Researcher: The target is chloroplastic pyridoxal reductase (PLR1) from Arabidopsis thaliana.

Target sequence: CSNNTSNITTFKPLKLPLFWPWQKVKMGPLSVSPMGFGTWAWGNQLLWGYQTSMDDQLQQAFELALENGINLFDTADSYGTGRLNGQSERLLGKFIKESQGLKGKQNEVVVATKFAAYPWRLTSGQFVNACRASLDRLQIDQLGIGQLHWSTASYAPLQELVLWDGLVQMYEKGLVRAVGVSNYGPQQLVKIHDYLKTRGVPLCSAQVQFSLLSMGKEQLEIKSICDELGIRLISYSPLGLGMLTGKYSSSKLPTGPRSLLFRQILPGLEPLLLALSEIAKKRGKTMPQVAINWCICKGTVPIPGIKSVRHVEDNLGALGWKLTNDEQLQLEYAAKESPKSMIQNIFQTR

Starting minibinder: MKIRVEIRVESDDPEVLRYIALLIKWLVEEISKKYGVKVEVEIEERDGELRIRVEIEGDNPEALEKALEELLFRIMYFALELGAEVEIRIERE

Backbone model:
Amino acid sequence: CSNNTSNITTFKPLKLPLFWPWQKVKMGPLSVSPMGFGTWAWGNQLLWGYQTSMDDQLQQAFELALENGINLFDTADSYGTGRLNGQSERLLGKFIKESQGLKGKQNEVVVATKFAAYPWRLTSGQFVNACRASLDRLQIDQLGIGQLHWSTASYAPLQELVLWDGLVQMYEKGLVRAVGVSNYGPQQLVKIHDYLKTRGVPLCSAQVQFSLLSMGKEQLEIKSICDELGIRLISYSPLGLGMLTGKYSSSKLPTGPRSLLFRQILPGLEPLLLALSEIAKKRGKTMPQVAINWCICKGTVPIPGIKSVRHVEDNLGALGWKLTNDEQLQLEYAAKESPKSMIQNIFQTR
Amino acid sequence: MKIRVEIRVESDDPEVLRYIALLIKWLVEEISKKYGVKVEVEIEERDGELRIRVEIEGDNPEALEKALEELLFRIMYFALELGAEVEIRIERE
Repeated sequence: CSNNTSNITTFKPLKLPLFWPWQKVKMGPLSVSPMGFGTWAWGNQLLWGYQTSMDDQLQQAFELALENGINLFDTADSYGTGRLNGQSERLLGKFIKESQGLKGKQNEVVVATKFAAYPWRLTSGQFVNACRASLDRLQIDQLGIGQLHWSTASYAPLQELVLWDGLVQMYEKGLVRAVGVSNYGPQQLVKIHDYLKTRGVPLCSAQVQFSLLSMGKEQLEIKSICDELGIRLISYSPLGLGMLTGKYSSSKLPTGPRSLLFRQILPGLEPLLLALSEIAKKRGKTMPQVAINWCICKGTVPIPGIKSVRHVEDNLGALGWKLTNDEQLQLEYAAKESPKSMIQNIFQTR
Repeated sequence: MKIRVEIRVESDDPEVLRYIALLIKWLVEEISKKYGVKVEVEIEERDGELRIRVEIEGDNPEALEKALEELLFRIMYFALELGAEVEIRIERE
């Protein structure tokens, strides 16, 4: 459509930064924006409808995030479906390299990627090579955060020790500035923290599904452990794959595979969705902005996805303000009254 | 009561397909135990594709429905997390 392409040239934002520099959060040696962005949609044709014709808009969305002080971008070596395996990392690397605002400052972007715990990654050297492959796709010399994508404790505990050694080697070789994990439950999180500590490697981040739809006893225990050990929690799926946006209902489901989950969970969410809507209206915000702001208020760093310029514009509105304690309690009460919650990732351990 | 499902998973990496097949076999047993339903699975691998035929049988319609939905969502989710493409078709009798 010609109108869409002609509108990418310029507009002049007149506003001050959405958040002050002192509102950045510590993640080991890193200082990151209070919200980051996830790139799971980049190369995901089935769930998110990716087509290569969208790359220019994704690049503009990336630049918009940078212009507003976002420096954390999360990807993974497995992102991209089918022939597009690895495409998420390739696109992020391209956008970083081509960014005019980052000339001479590319290392100020904190790239977080994840290395899949595939069963054929059986030596620490193979895991280090996965990191080198990610660096090649990203066209950078060093990651901000290298993350083990999930624990193998429940099905291959001996492999896990090898992968932990791989993380140690990545850190010691300077391939990553910081080390993290994803989908680790409370017990396994303590174990890897202690293992890395004895080897002089701080565990800087833990990434789990955390949202108003995923804040049960186990997720809260993970948060508590992170607070005690100085680990920053990164919240993925802060909008519950779109369930917390207000766009859908029991009678208005998304097309495609998400409808399976939404049909099961949405019918019980009306009290939570009403609470989100009431607070959003009262604050002059959108429901996604309220849900993301809640994650920030809990001391986590949410990473909503980048799908379009408009999506990023809306998500950036989650910054620069805070829910009151009463508003947070209202949302949490409504969430606890829900009969259903998000299904946890199959890989999350105890 | 029986429900039949056909799932197709595609990946350029045959090792990813084999890993997904193993995860599906594990998941089927977990779903069967969790919901008290009988689940049978038939998996064929051919040239970048898995064809998965699942048959779920049980006496409790509500348990059957929940088992089906959780099974399909989990297969879709981890296959996409691993970079595979997924197509799901449900055939009820």

Modeller: All structures and effects discussed here are computed predictions, not measurements.

Researcher: What does F78M, in the binder's second helix, do?

Modeller: The modelled interaction gets much stronger, and this mutant becomes the reference. Both side chains rest against target I346, but flexible methionine may fit there more easily than a rigid ring. Elsewhere, binder Y19 gains contact with target W150, and binder E69 with target I265, while some other contacts disappear.

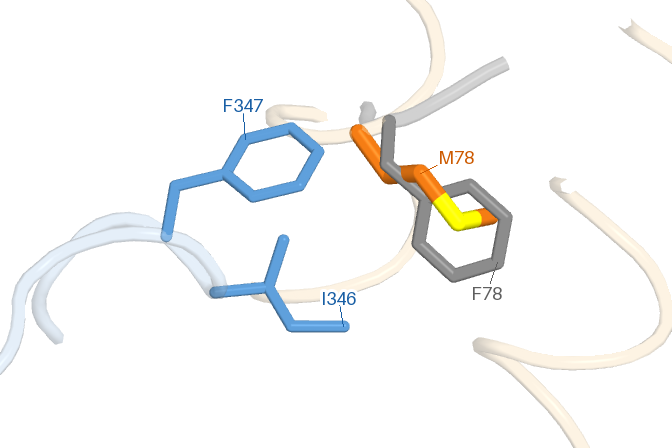
F78M beside target I346 and F347, with the old side chain gray, the new one orange and target residues blue. Each close-up shows one of several predicted models, with close polar atoms joined by dashes; some don't hold up in repeat predictions, and the text doesn't count them.

Researcher: And Y77W+M78L, on the same helix?

Modeller: That is predicted to impair binding. Binder Y77 nestles among target W40, Y236, L241 and M342 and hydrogen-bonds to target Q209 and S237. Tryptophan, lacking the hydroxyl, loses those bonds and lies along target I343 to N345. That loss is a plausible cause, though binder position 78 also switches from target I346 to F347.

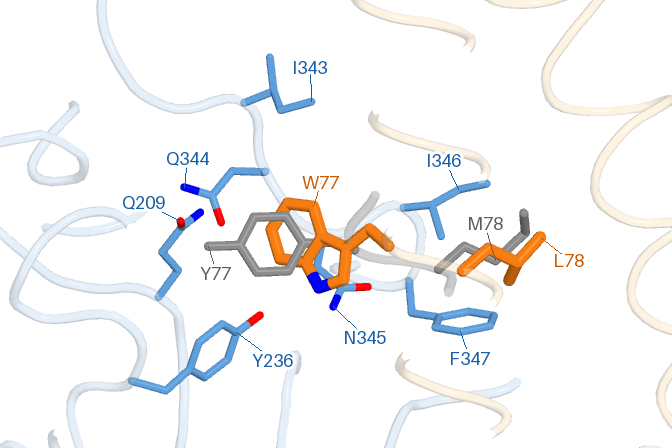
Y77W+M78L with target Q209, Y236 and I343 to F347.

Researcher: What about E15F+E81Q, which removes a charge from each helix?

Modeller: The predicted effect is negative. Binder position 15 touches target W120 either way. Binder E81 hydrogen-bonds to target H149, N183 and N345, and glutamine loses the N183 bond. This polar site may prefer a carboxylate, but the first helix also loses packing against target Y118, so either mutation could be responsible.

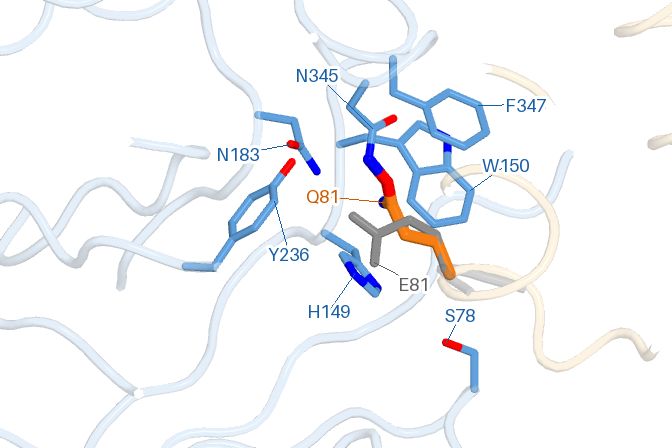
E81Q among target S78, H149, N183 and N345.

Researcher: How does E69Q+M78L, in the second helix, fare?

Modeller: It is expected to be a weaker binder. Binder E69 forms a salt bridge with target K340 and touches I265, whereas neutral glutamine meets target I343 instead. Binder L78 keeps target I346 and adds F347, so the missing charge pair seems the likelier cause.

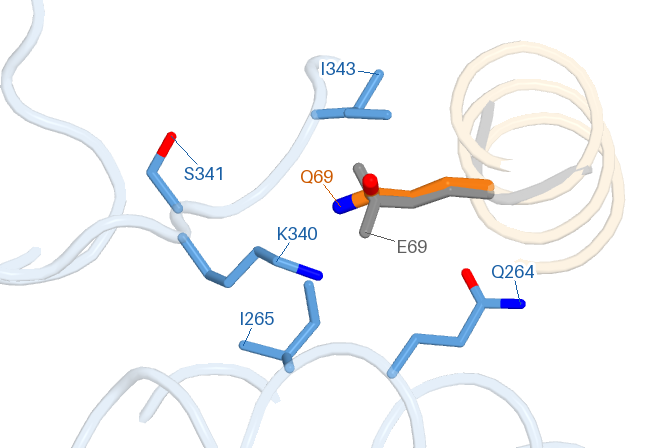
E69Q near target I265, K340 and I343.

Researcher: And F73W+M78L, along that helix?

Modeller: The pair is predicted to be harmless but no real gain, so the reference still carries only F78M. Binder F73 occupies a hydrophobic patch of target L261, I265, M342 and I343. Tryptophan also reaches target L241 and M243, while binder Y77 loses target L241 and W40. The larger ring may simply redistribute packing.

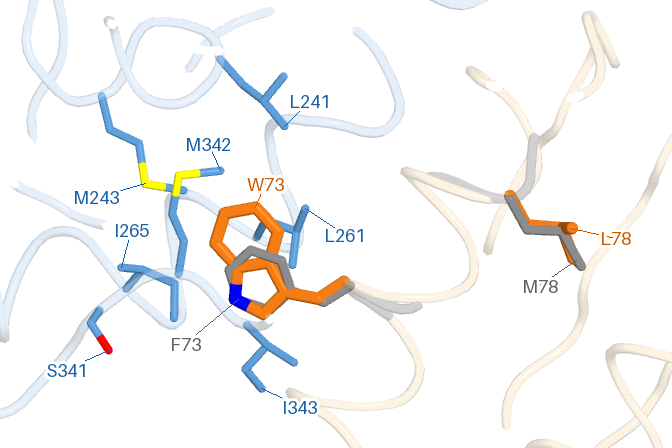
F73W+M78L with target L241, M243, L261, I265, M342 and I343.

Researcher: What happens with Y19V+R74M, one mutation in each helix?

Modeller: The modelled interaction gets far weaker, and the mutant cannot be placed reliably on the target, so its contacts are unknown. In the reference, binder Y19 lies against target Y118 and P119 and hydrogen-bonds to W150 and Y155. Binder R74 bonds to the target backbone at Q344 and N345. Neither new side chain can reproduce those bonds, which may explain the result, although their shares cannot be separated.

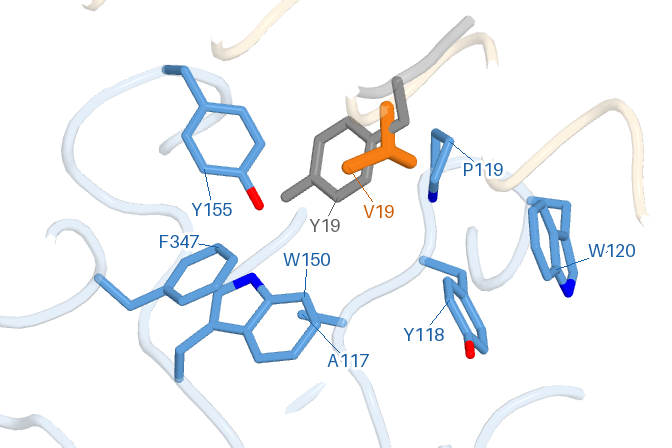
Y19V with target Y118, P119, W150 and Y155.

Researcher: What about M78L+L80R, late in the second helix?

Modeller: This is predicted to improve binding, and it becomes the reference. Binder L78 keeps the contact with target I346. At binder position 80, leucine touches target W40, L47 and W48, while arginine extends between W40 and Y236. Arginine often pairs well with aromatic rings, but neither mutation can take sole credit.

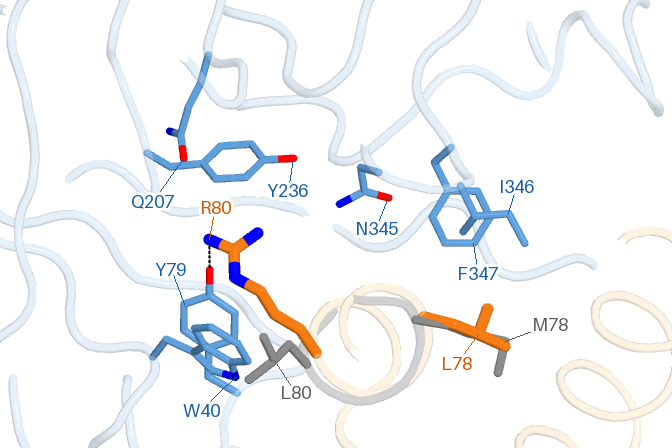
M78L+L80R with target W40, Y236, I346 and F347.

Researcher: Suppose that helix gets its leucine back, in F73Y+R80L?

Modeller: The combination is predicted to be harmful. Binder Y73 retains the ring's packing and adds hydrogen bonds to target Q209 and the I343 backbone, while binder L80 trades target Y236 for L47 and W48. Burying a hydroxyl means stripping away its water, and the new bonds may not repay that cost.

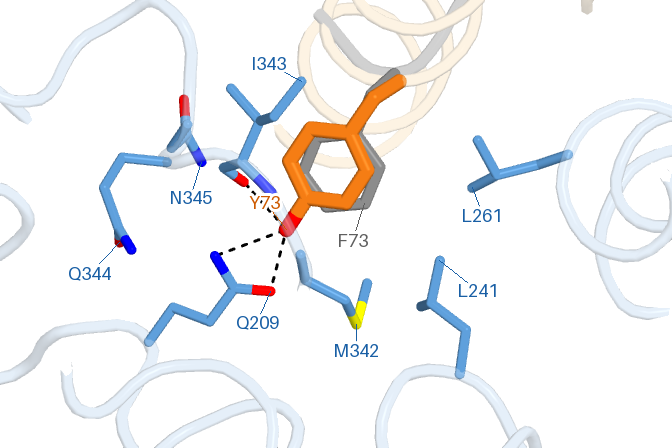
F73Y beside target Q209, L261, M342 and I343.

Researcher: And with a loop mutation, S11T+R80L?

Modeller: Predicted binding is about the same, so the reference stays. Binder S11 has no consistent target partner, and threonine only grazes target G82. Binder L80 again meets target W40, L47 and W48. Unless the mutations offset each other, leucine and arginine seem similarly suited to position 80.

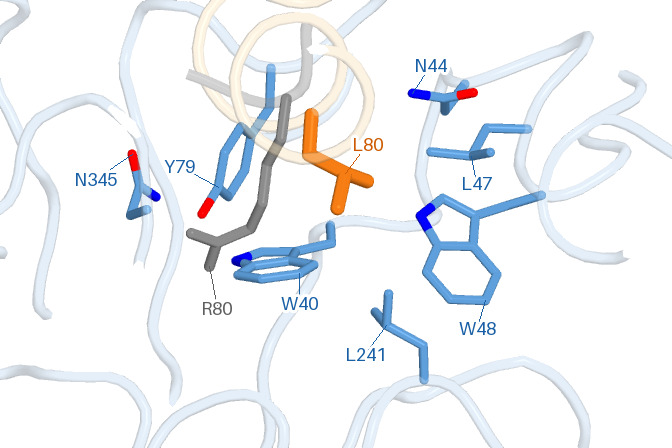
R80L with target W40, L47 and W48.

Researcher: How about R80L+R89E, which reverses a charge on the fourth strand?

Modeller: Here the modelled interaction gets weaker. Neither residue at binder position 89 makes lasting contact with the target. Binder L80 touches target W40 and L47, and elsewhere binder W26 loses target I346 and binder L72 loses target L261. The contacts at the mutated positions offer no clear explanation.

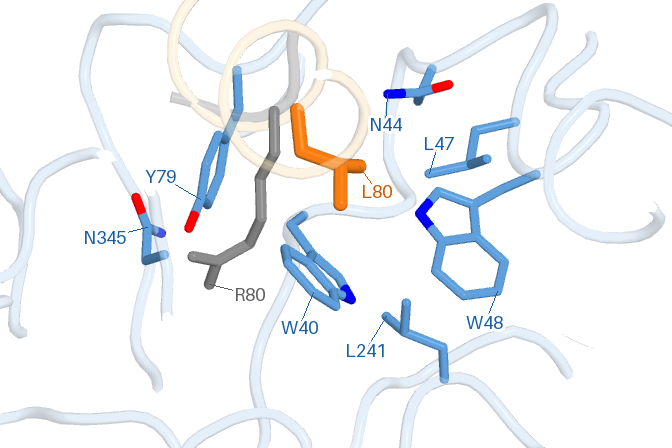
R80L near target W40, L47 and Y79.

Researcher: What does E70M+R80L, within the second helix, give?

Modeller: The predicted effect is positive, and this is the new reference. Binder position 70 touches target I343 before and after, and binder L80 returns to target W40, L47 and W48. Since the other R80L mutants bring no gain, methionine is the likelier contributor, perhaps because a nonpolar side chain suits isoleucine better than a carboxylate does.

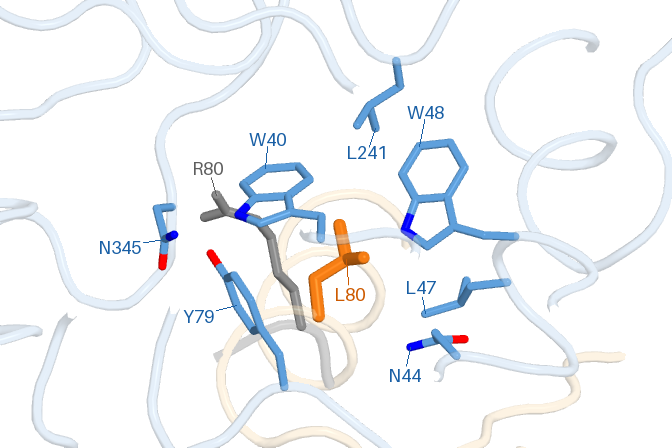
R80L alongside target W40, N44, L47 and W48.

Researcher: And K66L+M70E, on neighbouring turns of that helix?

Modeller: That mutant is expected to be a much weaker binder. Leucine reaches target Q264, whereas binder K66 has no regular partner, but binder E65 loses its hydrogen bond to Q264. Binder E70 puts a charge back beside target I343. Both mutations may mismatch the local polarity, though neither is isolated here.

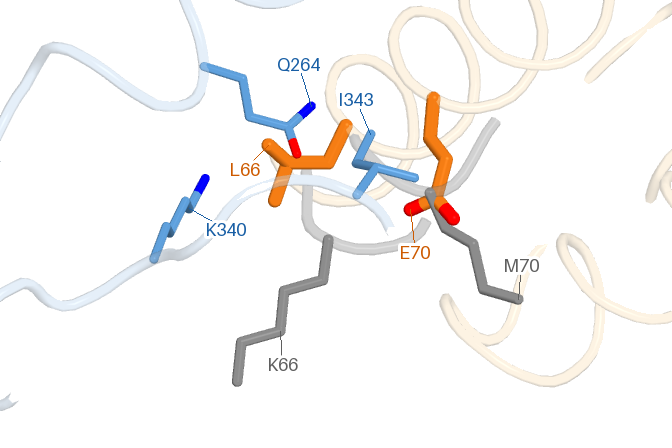
K66L+M70E with target Q264, K340 and I343.

Researcher: What about E15R+V28L+E85D, spanning the first helix and fourth strand?

Modeller: Together they are predicted to be slightly helpful, and all three enter the reference. Binder R15 still lies against target W120, possibly benefiting from a cation's attraction to the ring. Binder position 28 stays out of the interface. The shorter binder D85 keeps hydrogen bonds to target T81 and the L46 backbone but lets go of Q45. The contacts leave the source of this small gain unclear.

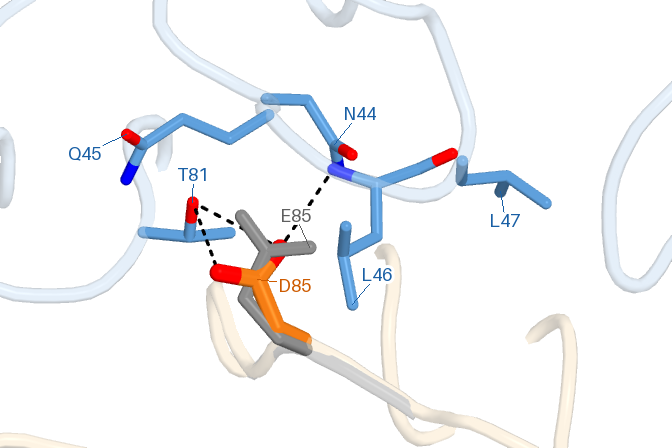
E85D beside target Q45, L46 and T81.

Researcher: And E69I+F73Y+R74I, in the second helix?

Modeller: It is predicted to impair binding severely, so the reference stands. Binder I69 loses the salt bridge to target K340. Binder I74 still touches target I346 but cannot bond to the Q344 backbone. Binder Y73 again bonds to target Q209 and the I343 backbone. Losing the charged anchors probably matters, although tyrosine may add to the cost.

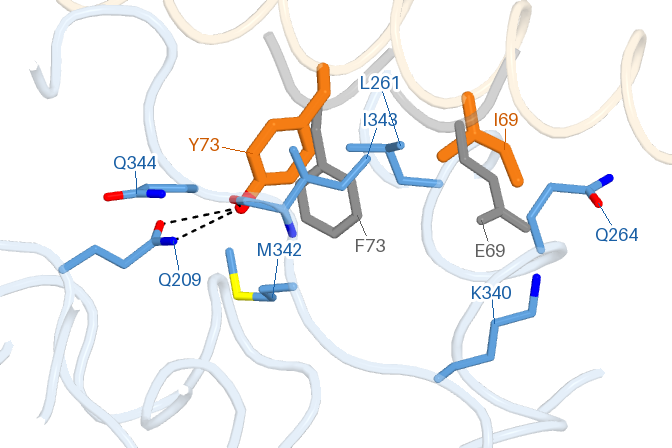
E69I+F73Y with target Q209, Q264, K340 and I343.

Researcher: Which design is best overall?

Modeller: The one carrying E15R+V28L+E70M+F78L+E85D relative to the start. It is expected to be a far stronger binder, and its interface is predicted with confidence.

Its sequence: MKIRVEIRVESDDPRVLRYIALLIKWLLEEISKKYGVKVEVEIEERDGELRIRVEIEGDNPEALEKALEMLLFRIMYLALELGADVEIRIERE

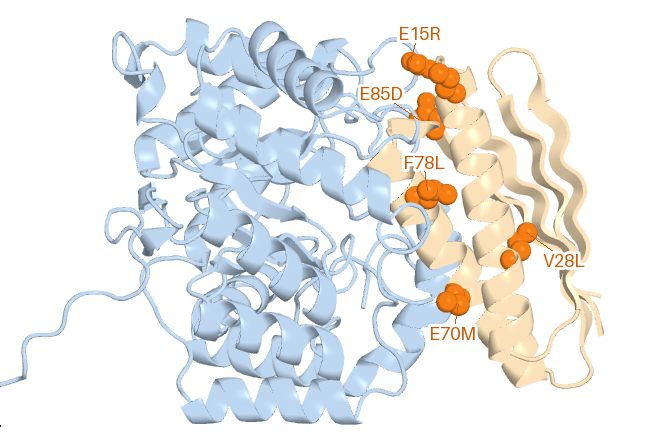
The whole final complex, with the target pale blue, the binder pale orange and side chains that differ from the start as orange spheres.

Researcher: So what does this target want from a binder?

Modeller: The predictions favor a second helix that mixes polar anchors with hydrophobic packing. The anchors are binder Y77 bonding to target Q209 and S237, binder E81 to target H149, N183 and N345, binder E69 pairing with target K340, and binder R74 reaching the target's Q344 backbone.

For packing, they favor binder F73 against target L261 and M342, leucine or methionine at binder 78 near target I346 and F347, and probably methionine at binder 70, although its contact with target I343 does not persist in the final model. Binder 80 accepts leucine or arginine. On the first helix, Y19 supplies a ring and hydroxyl for target Y118, W150 and Y155, while an acidic residue at binder 85 holds target L46 and T81.

The predictions argue against phenylalanine at binder 78. Less certainly, since these mutations come in combinations, they also disfavor tyrosine at 73, tryptophan at 77, valine at 19 and removing the charges at 69, 74 or 81.